# Shaping a minibinder against D-ribose pyranase

The target is D-ribose pyranase from Variovorax paradoxus: MKRTALLHAELSQVIAALGHGDMLVIGDAGLPIPDGPRRIDLALTPGIPRVADVLKVVLSEMQVERALIAREAIGQLPVGQLPAWCEGQLAALPETVSHEELKRLSARAKAVIRTGECTPYANIVLYAGVTF

The starting design is a minibinder of 73 residues: SGESPEERAEREREERATKQAKKFLKAQFERLPPDASPEEIAEFRERALKVIAQQFNNPGLIEALREYLRELQ

The site is made mostly of loops. The target offers hydrophobic side chains at V79, L82 and L93, acidic ones at E65, E87 and E95, and exposed backbone along its loops and its C-terminal tail, which ends in T131 and F132. The binder lays two helices across this surface.

Every structure here is computed, and every verdict on binding comes from a prediction rather than a measurement. Each mutant carries one swap in the binder and is compared with the parent sequence, meaning the best design so far.

## Helix 1 and the loop that follows it

The swap of R to L at position 13 is predicted to disfavor complex formation. In the parent sequence, R13 reaches from helix 1 to hydrogen bond with the backbone of target T131. A leucine side chain cannot donate that bond, which may be why the mutant cannot be placed reliably on the target.

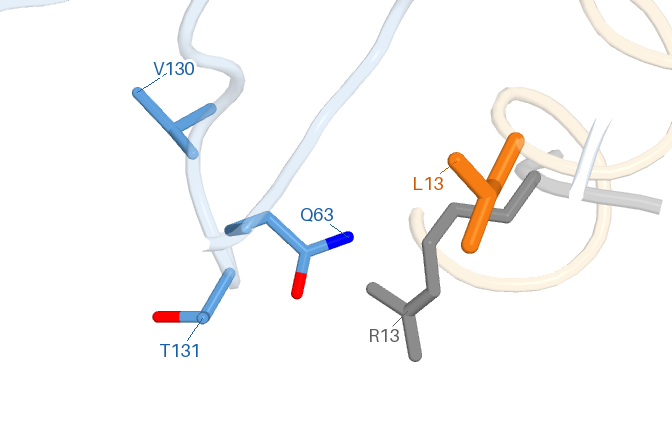
R to L at position 13 near target Q63, V130 and T131, with the old side chain gray, the new one orange and target residues blue. In every panel, a dashed line is a polar contact in that particular model; the text follows the consensus of the predictions, so the two can differ.

Predicted binding deteriorates after F to L at position 24. The binder's F24, on helix 1, rests against target L82 and L93, whereas the mutant has no dependable binding geometry. Leucine is also hydrophobic, so the ring's size and flat face probably matter.

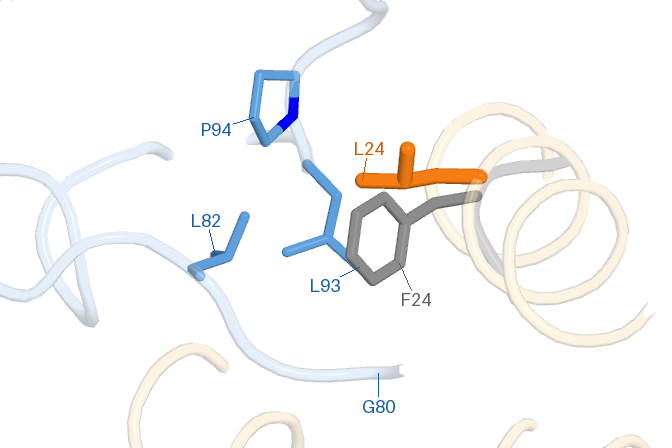
F to L at position 24, overlaid on the parent's pose, with target G80, L82, L93 and P94.

With R to G at position 31, the prediction is a worse binder. Near the end of helix 1, R31 hydrogen bonds to the backbone of target G75 and lies against target V79. Glycine removes the whole side chain and may also loosen the helix. No convincing complex emerges.

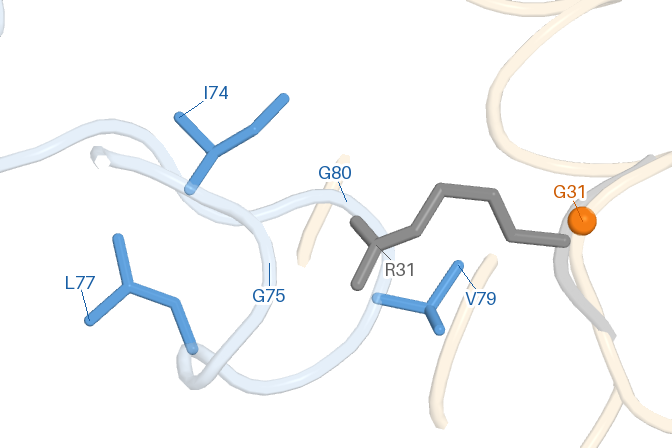
R to G at position 31, overlaid on the parent's pose, with target I74, G75, L77 and V79.

Swapping L to G at position 32 is expected to work against complex formation. From the loop after helix 1, L32 covers target V79, and without it the binder's placement is uncertain. A lost hydrophobic contact and a floppier loop are both plausible causes.

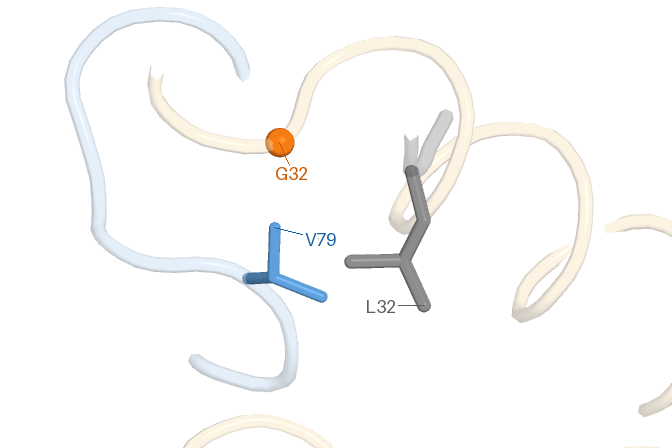
L to G at position 32, beside target V79.

Modelled binding weakens after R to K at position 31. Arginine's contacts with target G75 and V79 give way to a complex with no reliable arrangement. Since lysine and glycine both fall short, positive charge alone seems insufficient, and the position may need arginine's reach and its broad, hydrogen-bonding guanidinium group.

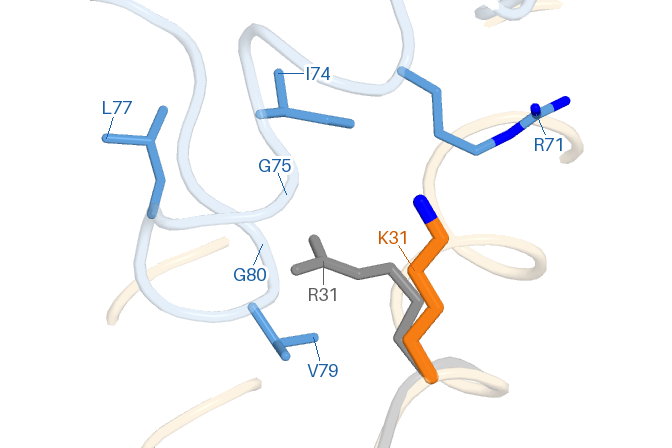
R to K at position 31, overlaid on the parent's pose, with target R71, I74, G75, L77 and V79.

The mutant with L to M at position 32 is predicted to be a poorer binder. Methionine could in principle cover target V79 as leucine does, yet the model finds no clear way to seat this mutant. Together with the glycine result, this suggests a preference for leucine's compact, branched shape. The starting design is still the parent sequence.

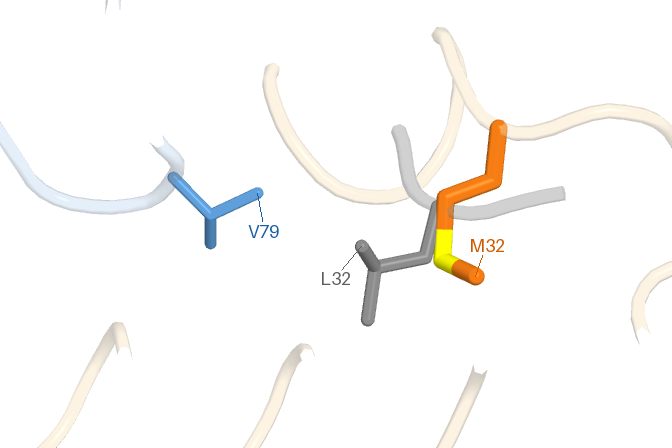
L to M at position 32, beside target V79.

## Helix 2 and the central hydrophobic patch

The swap of Q to A at position 55 is predicted to favor complex formation strongly. On helix 2, Q55 hydrogen bonds to the backbone of target L90 and touches target L90 and L93. Alanine keeps only the L93 contact. Elsewhere, binder R31 gains a hydrogen bond to the backbone of target I74, while binder Q20 loses touch with target A92.

Giving up a hydrogen bond can pay, because a flexible polar side chain must shed water and lose freedom to make one. Small, helix-favoring alanine may simply sit more comfortably against this hydrophobic patch. This mutant becomes the parent sequence.

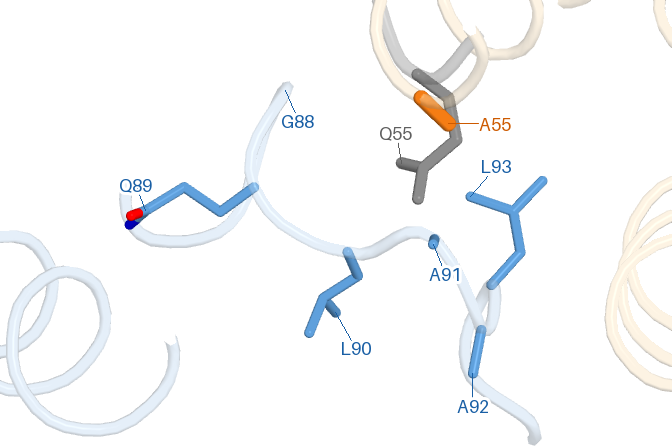
Q to A at position 55, with the target stretch from G88 to L93.

Computed binding declines after F to Y at position 56. In the loop after helix 2, F56 only grazes target A91 and L93. Tyrosine presses against L93 and hydrogen bonds to its backbone, and binder Q20, F24 and R31 gain contacts too. However, binder A9 and R13 let go of target F132 and T131 in the tail, and binder V51 leaves target L93. The local gain may come at the cost of shifting the whole binder.

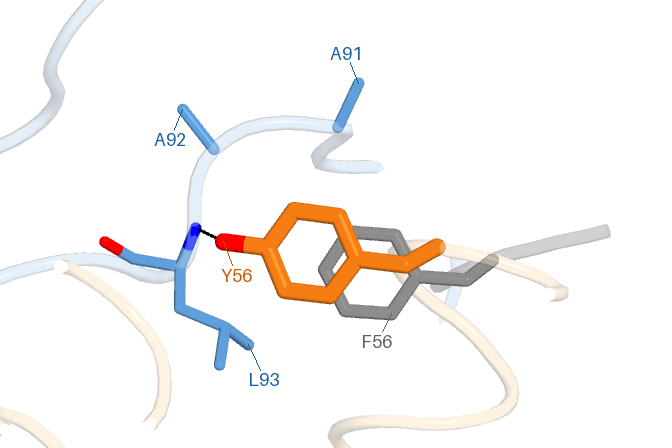
F to Y at position 56, with target A91, A92 and L93.

With R to K at position 47, the prediction is a far worse binder. From helix 2, R47 lies along target P78 and hydrogen bonds to the backbone of target V79, while the lysine mutant has no trustworthy placement. As at position 31, arginine's shape appears to supply something that charge alone does not.

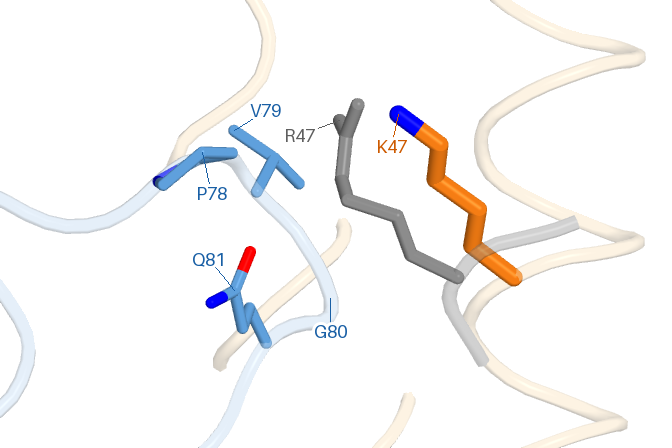
R to K at position 47, with target P78, V79, G80 and Q81.

Swapping K to R at position 50 is expected to disfavor the complex. On helix 2, K50 brushes target E87, but arginine holds no stable contact with the target. Binder Q20 and R47 pick up contacts, yet A9 and R13 again release the target's tail, and V51 loses target L93. Those losses may explain the outcome, though the contacts do not show how this swap causes them.

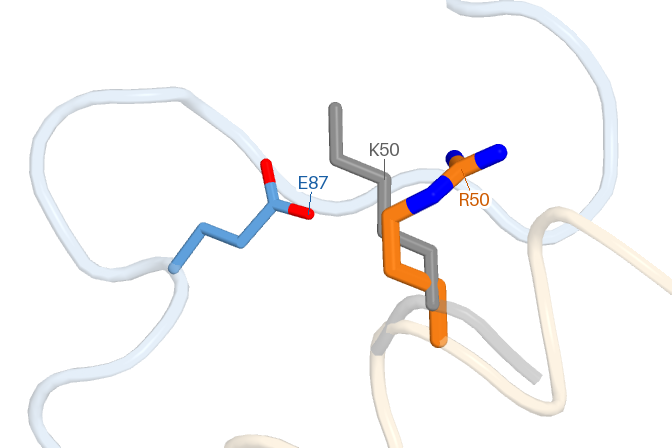
K to R at position 50, near target E87.

Predicted binding falls after F to Y at position 24, on the helix 1 side of the patch. The ring still meets target L82 and L93, and tyrosine adds a hydrogen bond to the backbone of target G80. Despite further gains at binder Q20, R31 and R47, the contacts with the target's tail disappear, as does that between binder V51 and target L93. With leucine also disfavored, this spot seems to suit a ring without a polar tip.

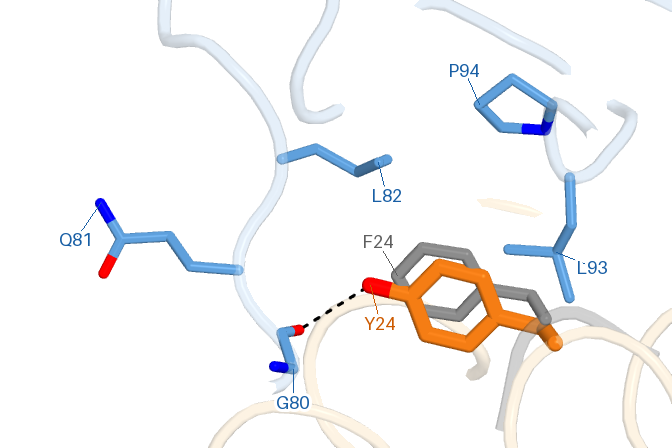
F to Y at position 24, with target G80, Q81, L82, L93 and P94.

The mutant with V to I at position 51 is modelled as a weaker binder. On helix 2, V51 sits against target L82 and L93. Isoleucine keeps both and reaches target Q81, and binder Q20, F24 and R47 add contacts, but binder A55 comes away from target L93. The extra carbon may crowd an already close fit.

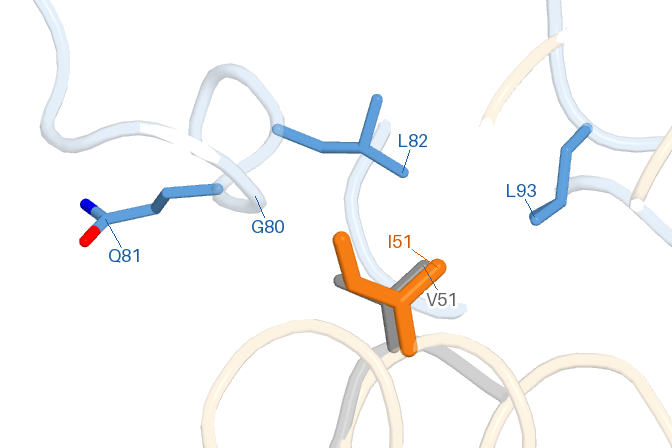
V to I at position 51, with target G80, Q81, L82 and L93.

## The edge near target A91 and the tail

The swap of A to R at position 17 is predicted to favor complex formation. On helix 1, A17 scarcely reaches target A91. Arginine settles against it, and binder Q20 regains its contact with target A92. No salt bridge appears at position 17, so the benefit may come from the side chain's length. The parent sequence now carries both R17 and A55.

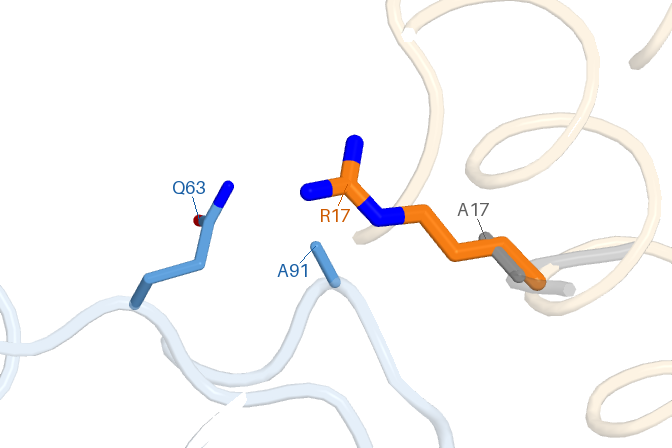
A to R at position 17, with target Q63 and A91.

On this new parent sequence, computed binding deteriorates sharply after F to Y at position 56. Here F56 has no lasting contact with the target, whereas tyrosine touches target A91, A92 and L93 and hydrogen bonds to the L93 backbone. Binder R31 and I52 also gain contacts, but A9 and R13 lose the target's tail, and R17 loses target A91. Tyrosine may compete with R17 for the same surface, which would fit the heavier penalty this time.

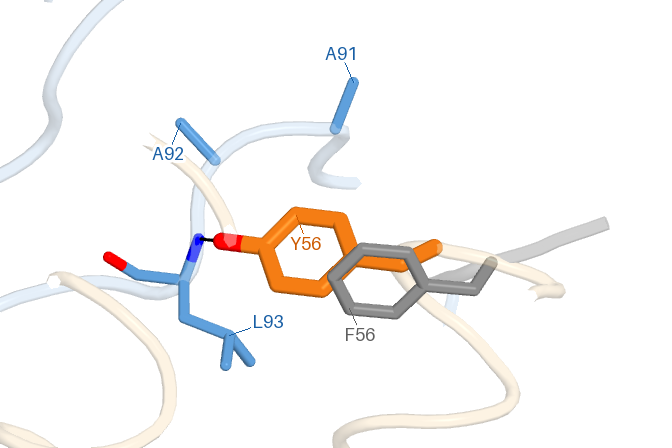
F to Y at position 56, with target A91, A92 and L93.

With R to L at position 13, now alongside R17 and A55, the prediction is a much worse binder. The hydrogen bond to the backbone of target T131 is gone, and leucine only skims target Q63. Binder R17 finds a hydrogen bond to Q63, while binder Q20 loses target A92. Leucine is disfavored in both backgrounds, which supports a role for R13 in holding the tail.

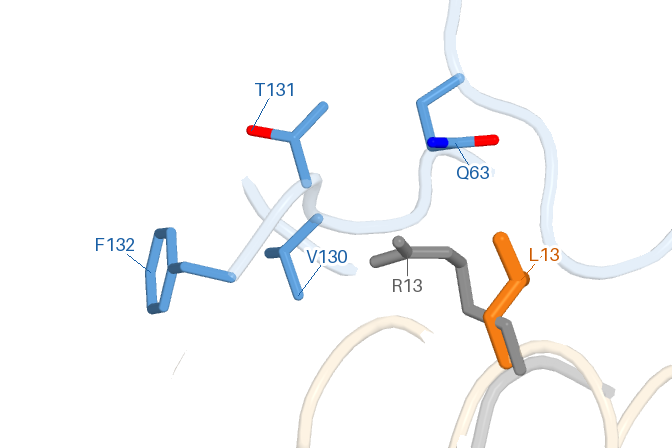
R to L at position 13, with target Q63, V130, T131 and F132.

## The middle of helix 2

Swapping A to S at position 48 is expected to hinder complex formation. Either residue makes only glancing contact with target G80, so the local contacts do not explain the result. Farther away, binder Q20, R31 and I52 gain contacts, while A9, R13 and R17 lose theirs with the target's tail and A91. Serine is more polar and less suited to a helix, and may alter how the binder sits.

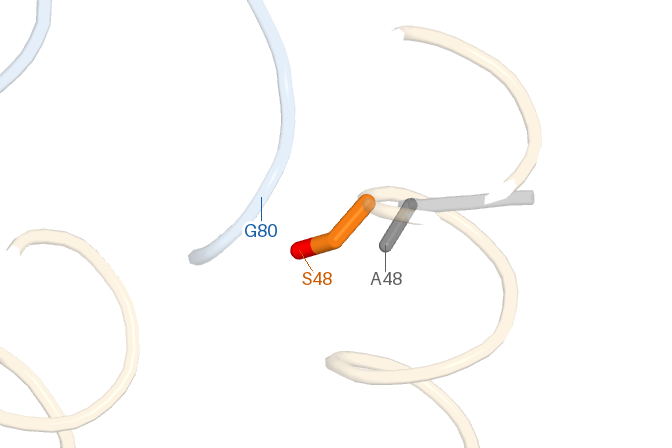
A to S at position 48, beside target G80.

Modelled binding drops steeply after V to A at position 51. Valine spans target L82 and L93, and once it is trimmed to alanine the binder cannot be positioned with confidence. Alanine probably leaves a gap where isoleucine adds too much bulk.

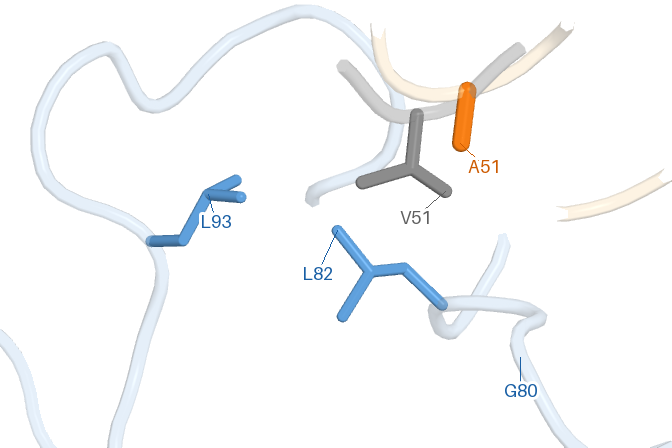
V to A at position 51, overlaid on the parent's pose, with target G80, L82 and L93.

## The whole interface

The best design combines Q to A at position 55 with A to R at position 17, and is predicted to bind far better than the starting design.

Its sequence is: SGESPEERAEREREERRTKQAKKFLKAQFERLPPDASPEEIAEFRERALKVIAQAFNNPGLIEALREYLRELQ

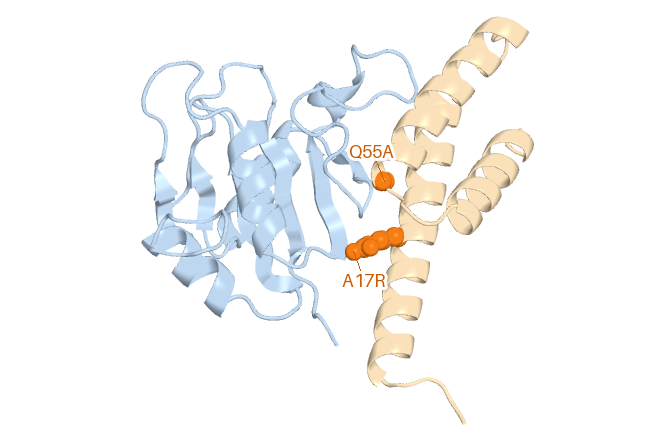
The final complex, with the target pale blue, the binder pale orange and the changed side chains, R17 and A55, as orange spheres.

The interface is modelled with confidence, and at its center the predictions favor closely fitted hydrophobic side chains over target L82 and L93. That means phenylalanine at binder position 24, valine at 51 and a small alanine at 55. Nearby, leucine at 32 covers target V79.

Around this center, the predictions favor arginines that hydrogen bond to the target's backbone: R13 to T131, R31 to I74, G75 and L77, and R47 to V79. Arginine at 17 extends the interface to target A91, and lysine at 50 forms a salt bridge with target E87 in the final model. Binder A9, R16, Q20, K23, Q28, F44 and Q54 also touch the target, but no mutant tests them.

The predictions argue against lysine at binder positions 31 and 47, arginine at 50, glycine at 31 or 32, methionine at 32, leucine at 13 or 24, and either a larger or a smaller side chain at 51. They also disfavor added hydroxyl groups at 24, 48 and 56. New contacts in the center repeatedly accompany weaker predicted binding when A9 and R13 lose the target's tail, so the favored designs fit the hydrophobic patch while keeping that far edge in place.